Scientist: An arginine juts from the start of a helix at this site on a heavy-metal-associated domain-containing protein from Cyanophyceae. The target sequence is: MMNILQITVDGMSCRGCASKVEAIALDISGVIDCVVNFDKKHAVVRYNAETTTVERIQQTLQTAGYGVQLMVDA

The starting antibody Fv, numbered sequentially along each chain, is: VH: EVQLQQSGVELVRAGSSVKMSCKASGYTFTNYNMNWVKQRPGQGLEWIGYNDLILDETTYNEKFKGKTTLTVDKSSNTAYMQLRSLTSEDSAVYFCARELRKGDRYSLDYWGQGTTLTVSS VL: DIQMTQIPSSLSASLGDRVSISCRASQDISNYLNWYQQKPDGTIKLLIYFASKLHSGVPSRFSGSGSGTDYSLTISNLEQEDIATYFCQQFRLTPLTFGGGTKLEIK

Predicted structure:
């Protein structure tokens, strides 16, 4: 089951840091794709919910030193 | 081969609006950011903003936020820039440019030929 | 905003010469520095990305160097086709900003 996670990512210091966040997320087993926009601090993570969880993705990025906040519909 | 084909020369009256186009071919349009750059005659280059085609987001240079609207039509592989409330200061050549962002390869790697806008009073 | 100062504004040299163009950023740009060439007909091409890396198809007589806030473009063995205006551009932070350009003429 493919799910989509949308998050706000803090702690990136430059446009090139977006690639680092993408690489960290892709190393998580079950993460299929991750796209980050530095200027909007917005990331979209596509993942297999049978293999990983939102909590694991969030914790992995937080452990790497990034602030992560789940995006909610307004 | 990557090509960005821009719309033709525009001669317009002050106070009106104009919408110019940039048609992409030779690559997957939705995988790259599309930027716009202004060059006034005999002067340097000024970045206007870009569309993020993956996340459907638009980022503007604050200087141009009230002047410009950047849109895309993914079905036709075309990016658009609209300029409003035209003055002589808007007379320039406007370029679209594809943005590559992988690892350390952040650059505007392919440019359109430019659209010349002349604003008459 | 990161200001980019480019020196000189114009440059005149002979075929076969070696020239250098300086670009300074108002703050560290961590090698997110590109160089572009604008030919007299107005067309623009990427030459160098990430301060020193050559874009595909660019002749090896073009080279870039520098770090931090100070960068340069060097053109060796100038050829007639190198008549152009050269721009540096930082890509670290928006707004993306360009140097003022260096117009190169060949005597």
């Amino acid at each position: 089951m493919m799910n989509i996670l949308q998050i706000t990512v803090d702690g990136m210091s430059c446009r090139g840091c977006a690639s680092k966040v993408e690489a960290i997320a892709l190393d998580i087993s079950g993460v299929i794709d991750c796209v980050v926009n530095f200027d909007k601090k917005h990331a979209v993570v596509r993942y297999n919910a049978e293999t990983t969880t939102v909590e694991r993705i969030q914790q992995t990025l937080q452990t790497a030193g990034y602030g992560v906040q789940l995006m909610v519909d307004a | 081969e990557v090509q960005l084909q821009q719309s033709g020369v525009e001669l317009v009256r002050a106070g009106s609006s104009v919408k110019m186009s940039c048609k992409a071919s030779g690559y997957t349009f939705t995988n790259y950011n599309m930027n716009w750059v202004k060059q006034r005659p005999g002067q340097g280059l000024e970045w206007i903003g870009y569309n993020d085609l993956i996340l459907d987001e638009t980022t503007y240079n604050e200087k141009f936020k009230g002047k410009t609207t950047l849109t895309v039509d993914k079905s036709s592989n075309t990016a658009y820039m609209q300029l409003r409330s035209l003055t002589s200061e808007d007379s320039a050549v406007y370029f679209c440019a594809r943005e590559l962002r992988k690892g350390d390869r952040y650059s505007l790697d392919y440019w359109g030929q430019g659209t010349t806008l002349t604003v008459s009073s | 905003d990161i200001q980019m100062t480019q020196i000189p504004s114009s440059l005149s040299a002979s075929l076969g010469d070696r020239v250098s163009i300086s670009c300074r950023a108002s703050q560290d740009i961590s090698n997110y520095l590109n160089w572009y060439q604008q030919k007299p007909d107005g067309t623009i091409k990427l030459l160098i990305y990430f301060a020193s890396k050559l874009h595909s198809g660019v002749p090896s007589r073009f080279s870039g160097s520098g770090s931090g806030t100070d960068y340069s473009l060097t053109i060796s063995n100038l050829e007639q086709e190198d008549i152009a205006t050269y721009f540096c551009q930082q890509f670290r932070l928006t707004p993306l900003t360009f140097g003022g350009g260096t117009k190169l003429e060949i005597k």

Colleague: That arginine is target R15, met by CDR-H3 and CDR-L3, while CDR-H2 covers the strands around target N37. All structures and binding effects here are computed, not measured.

Scientist: Do VH L to T at position 55 and Y to S at position 106 leave binding unchanged?

Colleague: Yes, predicted binding is about the same, so the starting design stays. T55 keeps target N37 and V44 but trades V35 for H42. S106 gives up the tyrosine's contacts with target R15, G16 and S19, and two hydrogen bonds vanish elsewhere. New contacts from VH D52 and VL Y32 may compensate.

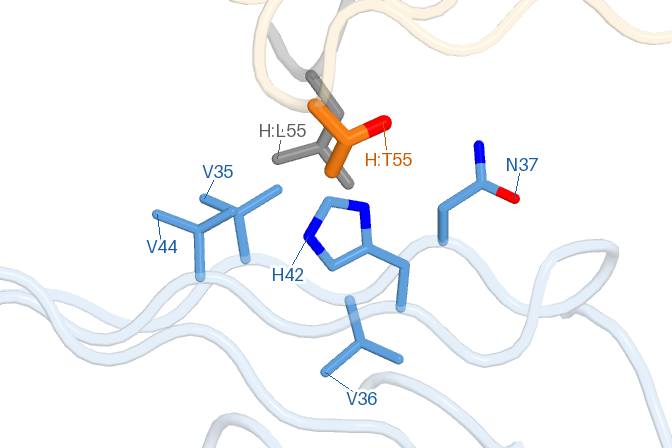
VH L55T near target V35, N37, H42 and V44, with the old side chain gray, the new orange and target residues blue. These views use one predicted model apiece and draw its polar contacts as dashes; the description keeps to bonds found in a majority of the models.

Scientist: Does the candidate with VH E to D at position 57 and T to R at position 59 show enhanced affinity?

Colleague: No, predicted affinity is greatly diminished, with no reliable placement on the target. E57 lay against target K40 and hydrogen-bonded to H42, and T59 touched D39. Aspartate may fall short, or arginine may repel K40.

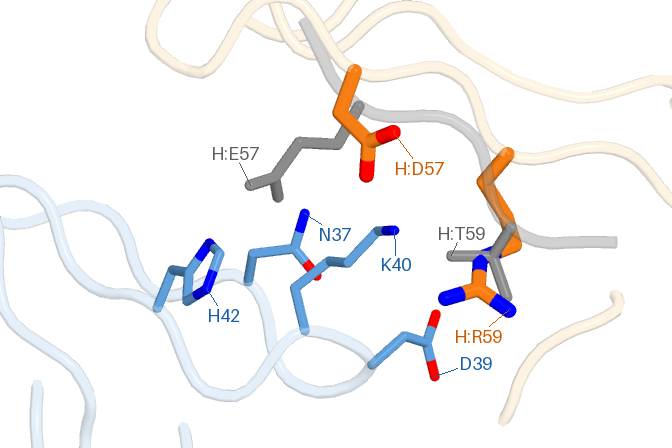
VH E57D and T59R near target D39, K40 and H42.

Scientist: After VH Y to H at position 50 and VL L to E at position 93, does the binder attach better?

Colleague: No, it is predicted to attach far less well, and its position is uncertain. Y50 hydrogen-bonded to target N37 and D39, which the shorter histidine may not reach. Glutamate also puts a charge where L93 met the nonpolar target F38.

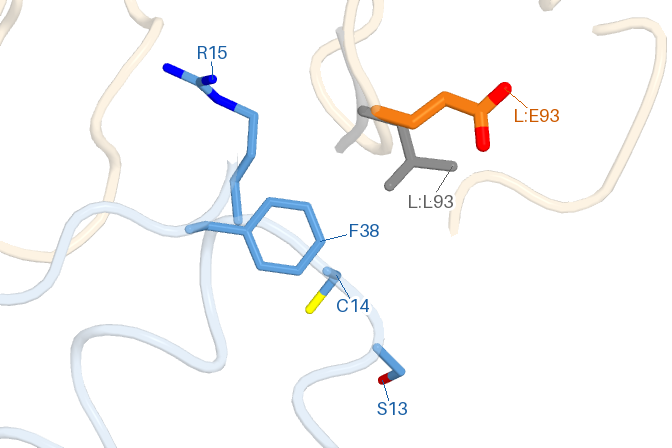
VL L93E, overlaid on the earlier pose, near target C14 and F38.

Scientist: Is binding unchanged by VH L to R at position 55 and VL T to N at position 94?

Colleague: No, predicted binding drops sharply, with no dependable pose. A long, charged arginine may fit poorly where L55 lay over target V35 and V44. Asparagine, meanwhile, may not reproduce T94's hydrogen bond to target D39.

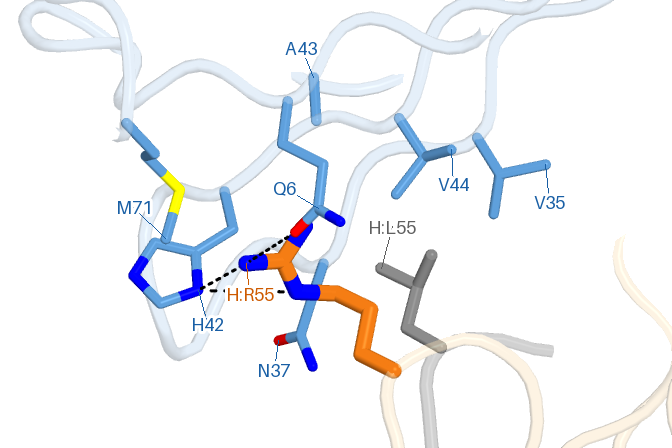
VH L55R near target V35, N37 and V44.

Scientist: Is affinity enhanced by VH D to T at position 52, L to V at position 55 and E to N at position 99, with VL L to T at position 93?

Colleague: No, modelled affinity is much lower, and the arrangement is unresolved. D52 hydrogen-bonded to target N37, E99 formed a salt bridge with R15, and the leucines covered V35, V44 and F38. Both charges go and both leucines shrink, so no single cause stands out.

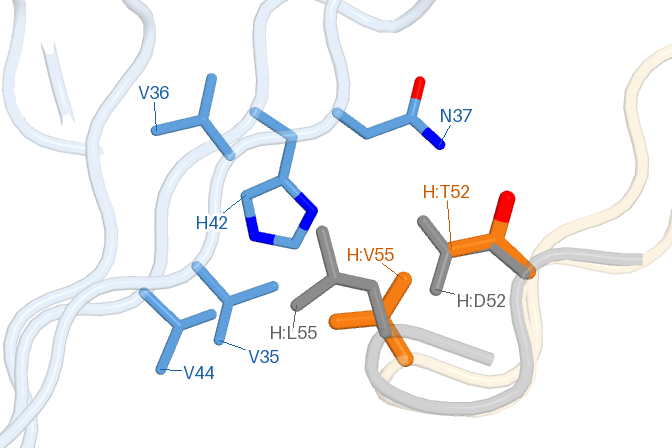
VH L55V and D52T, overlaid on the earlier pose, near target V35, N37 and V44.

Scientist: Does it attach better with VH L to N at position 55 and R to V at position 101?

Colleague: No, far less well in the prediction, which finds no convincing fit. Valine cannot replace R101's salt bridge to target E22 or its hydrogen bond to the V36 backbone. Asparagine also brings a polar group to the valines that L55 covered.

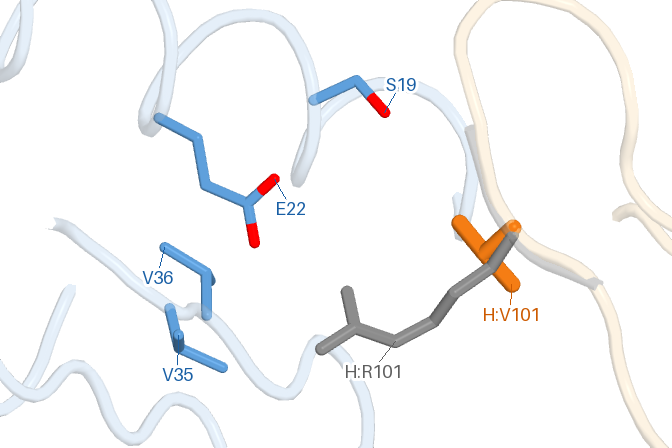
VH R101V, overlaid on the earlier pose, near target E22 and V36.

Scientist: Do VH T to I at position 58 and Y to H at position 106 leave binding as it is?

Colleague: Yes, essentially, in the prediction, and neither is kept. Position 58 hydrogen-bonds to target K40 through backbone, which isoleucine preserves. H106 loses target R15 but still touches G16 and hydrogen-bonds to S19.

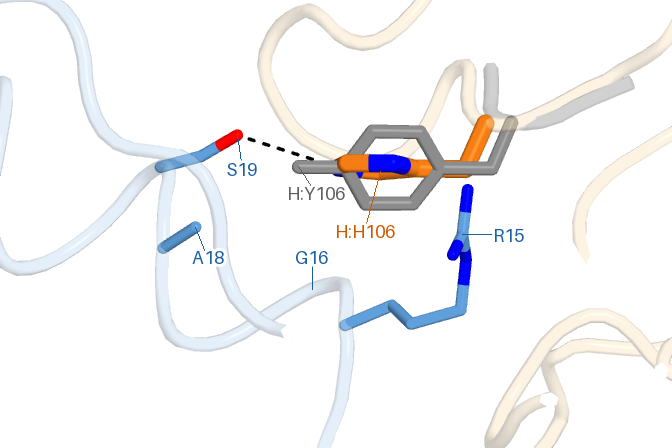
VH Y106H near target R15, G16 and S19.

Scientist: Do VH E to D at position 99 and Y to F at position 106 enhance affinity?

Colleague: No, computed affinity falls steeply, leaving no trustworthy pose. Aspartate shortens the reach toward target R15, and phenylalanine lacks the hydrogen-bonding hydroxyl. Serine and histidine were tolerated at 106, so the ring's lost hydrogen bonds alone seem an insufficient explanation.

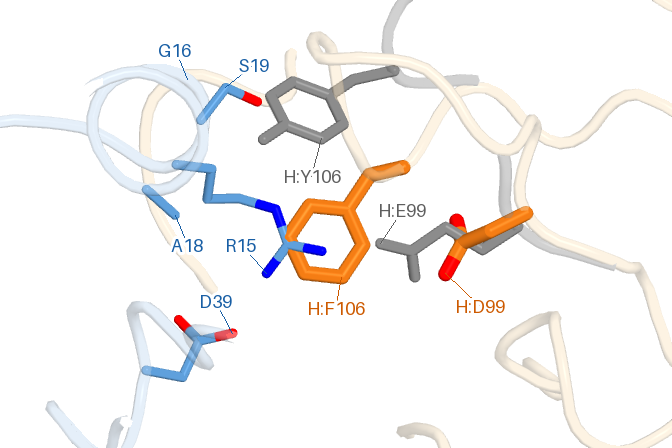
VH Y106F and E99D, overlaid on the earlier pose, near target R15 and S19.

Scientist: Is attachment better with VH E to L at position 99 and Y to W at position 106, plus VL F to L at position 91 and L to R at position 93?

Colleague: No, it is predicted to be far poorer, with no settled placement. E99, Y106 and F91 all met target R15, so its surroundings may be too heavily remodelled. Arginine also replaces the leucine against target F38.

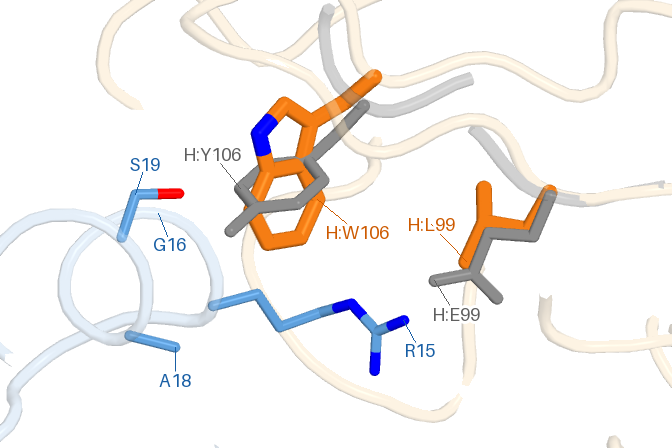
VH Y106W and E99L, overlaid on the earlier pose, near target R15 and G16.

Scientist: Is binding unaffected by VL R to K at position 92 and T to S at position 94?

Colleague: No, predicted binding goes up, making this the best design so far. K92 retains the contact with target C14 and the backbone hydrogen bond to R15. S94 keeps the hydrogen bond to target D39 and adds one to R15, where threonine only made close contact. That may explain the gain, though the mutations come together.

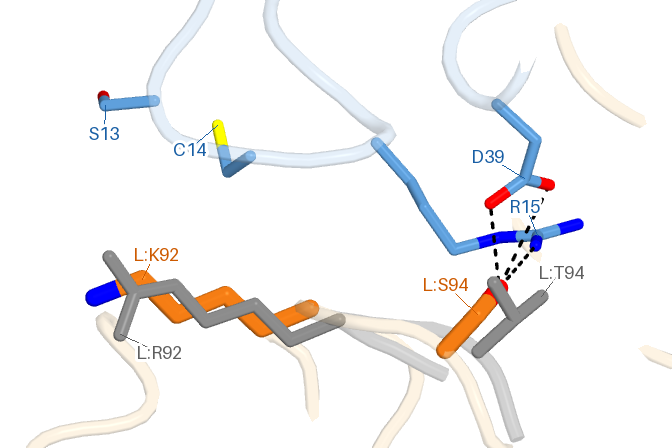
VL R92K and T94S near target C14, R15 and D39.

Scientist: Building on that, is affinity enhanced by VH L to A at position 55, E to R at position 57 and Y to E at position 106, with VL Y to E at position 32?

Colleague: No, expected affinity is greatly diminished, and no reliable pose emerges. Alanine offers little cover for target V35 and V44, and R57 may repel K40. Glutamates also replace both tyrosines beside target G16.

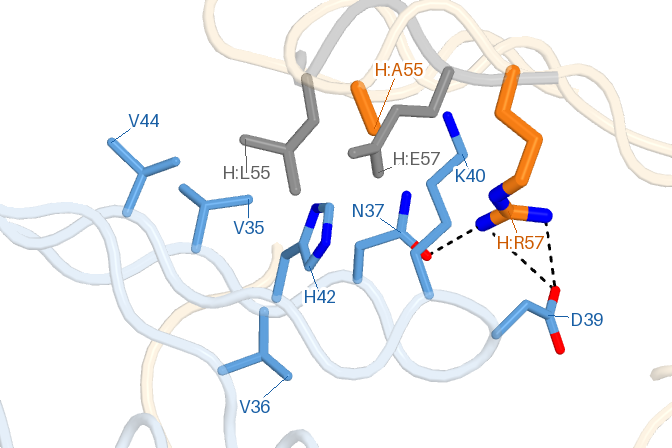
VH E57R and L55A near target V35, K40, H42 and V44.

Scientist: Does it attach better after VH E to L at position 57 and VL Y to D at position 32?

Colleague: Yes, it is predicted to attach better, and becomes the best design so far. L57 gives up the hydrogen bond to target H42 but rests against N37, K40 and H42, suggesting that shape matters more than charge here. D32 lets go of target C14 and G16, and VH Y106, VL F91 and VL L93 each lose a contact, so the contacts explain the gain only partly.

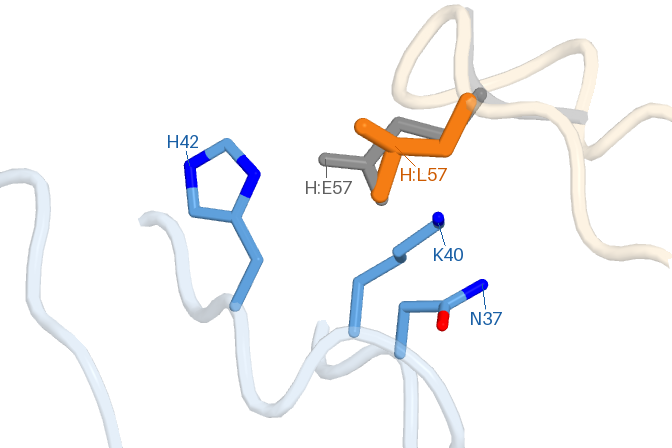
VH E57L near target N37, K40 and H42.

Scientist: Do VH G to S at position 103 and VL L to F at position 93 leave binding unchanged?

Colleague: No, predicted binding goes down, so both are dropped. S103 gains a backbone hydrogen bond to target S19, while F93 loses the leucine's faint contacts with C14 and F38. The ring may fit poorly, or the loop may need glycine's flexibility.

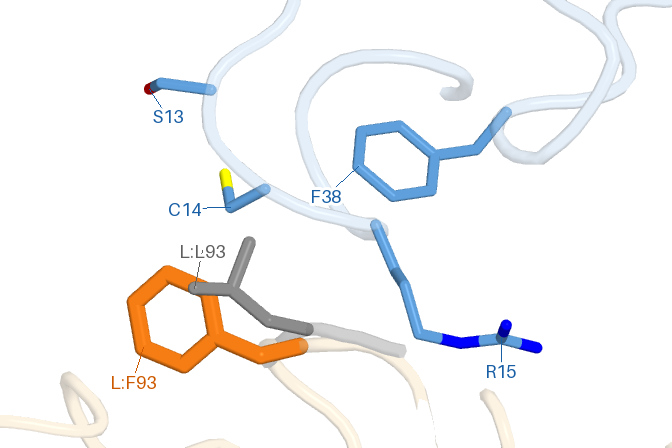
VL L93F near target S13, C14, R15 and F38.

Scientist: Does the candidate with VH T to E at position 59 and R to K at position 101 have enhanced affinity?

Colleague: No, predicted affinity is much diminished. E59 gains a salt bridge to target K40 but sits close to the like-charged D39. K101 only grazes target E22 and V36, losing arginine's salt bridge and hydrogen bond. Repulsion and shorter reach probably outweigh the new pairing.

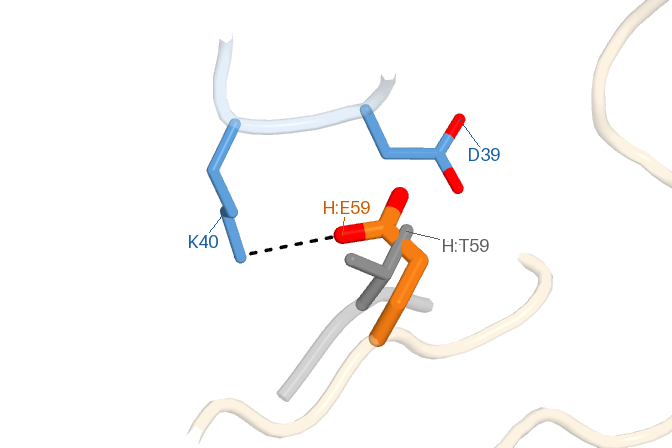
VH T59E near target D39 and K40.

Scientist: Is attachment better with VH R to Y at position 101 and Y to F at position 106, plus VL S to K at position 94 and L to I at position 96?

Colleague: No, modelled attachment is far weaker, with no credible placement. Target E22 loses its charged partner, and lysine brings positive charge where S94 hydrogen-bonded to R15. The other two mutations also alter R15's neighbours, so the causes cannot be separated.

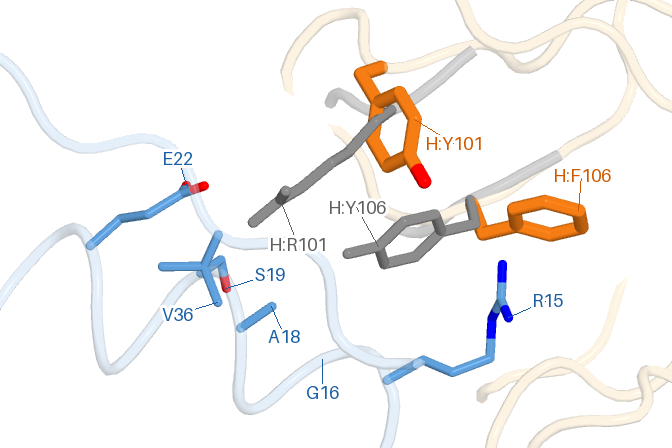
VH R101Y and Y106F, overlaid on the earlier pose, near target R15 and E22.

Scientist: Does binding stay the same with VH N to S at position 31, R to E at position 105 and L to F at position 108, plus VL L to G at position 96?

Colleague: No, predicted binding rises, and this becomes the best design so far. None of the three VH positions steadily touches the target, before or after. G96 gives up contact with target R15, and VH E99 loses its salt bridge, while VL F91 regains R15 and L93 regains F38. The loops may settle differently, but the contacts offer no clear explanation.

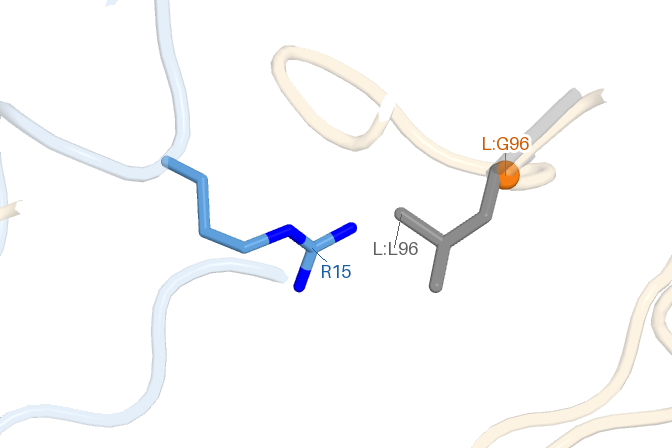
VL L96G near target R15.

Scientist: Is affinity enhanced by VL K to L at position 92 and L to M at position 93?

Colleague: No, predicted affinity is comparable, so neither is kept. L92 preserves the target C14 contact and backbone hydrogen bond to R15, which need no positive charge. M93 keeps target F38 and adds C14.

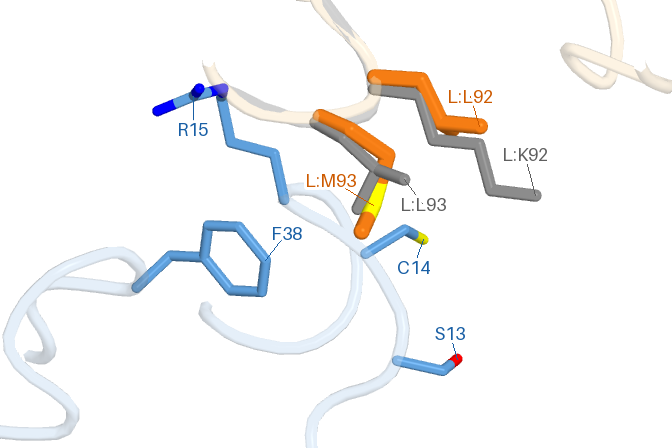
VL K92L and L93M near target C14, R15 and F38.

Scientist: Which design is best overall?

Colleague: The one carrying VH S31, L57, E105 and F108 with VL D32, K92, S94 and G96. It is predicted to bind far better than the start, with a confidently modelled interface. Its sequence is: VH: EVQLQQSGVELVRAGSSVKMSCKASGYTFTSYNMNWVKQRPGQGLEWIGYNDLILDLTTYNEKFKGKTTLTVDKSSNTAYMQLRSLTSEDSAVYFCARELRKGDEYSFDYWGQGTTLTVSS VL: DIQMTQIPSSLSASLGDRVSISCRASQDISNDLNWYQQKPDGTIKLLIYFASKLHSGVPSRFSGSGSGTDYSLTISNLEQEDIATYFCQQFKLSPGTFGGGTKLEIK

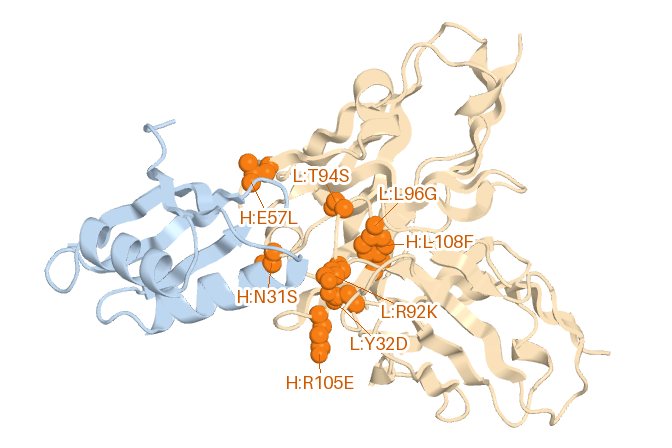
The whole final complex, with the target pale blue, the binder pale orange and side chains differing from the start as orange spheres.

Scientist: What does this target want from a binder?

Colleague: The predictions favor surrounding target R15 with aromatic rings and hydrogen bonds, from VH Y106, VL F91, the VL 92 backbone and a small hydroxyl side chain at VL 94. A salt bridge to R15 appears dispensable. They favor arginine at VH 101 for target E22, VH Y50 and D52 hydrogen-bonding to N37, and nonpolar cover from VH I54, L55 and L57 across the strands. Leucine or methionine at VL 93 suits target F38.

Mutations always come in groups, so the warnings are tentative. The predictions disfavor replacing VH R101, putting arginine at VH 55 or 57, and adding charge at VH 59, VL 93 or VL 94.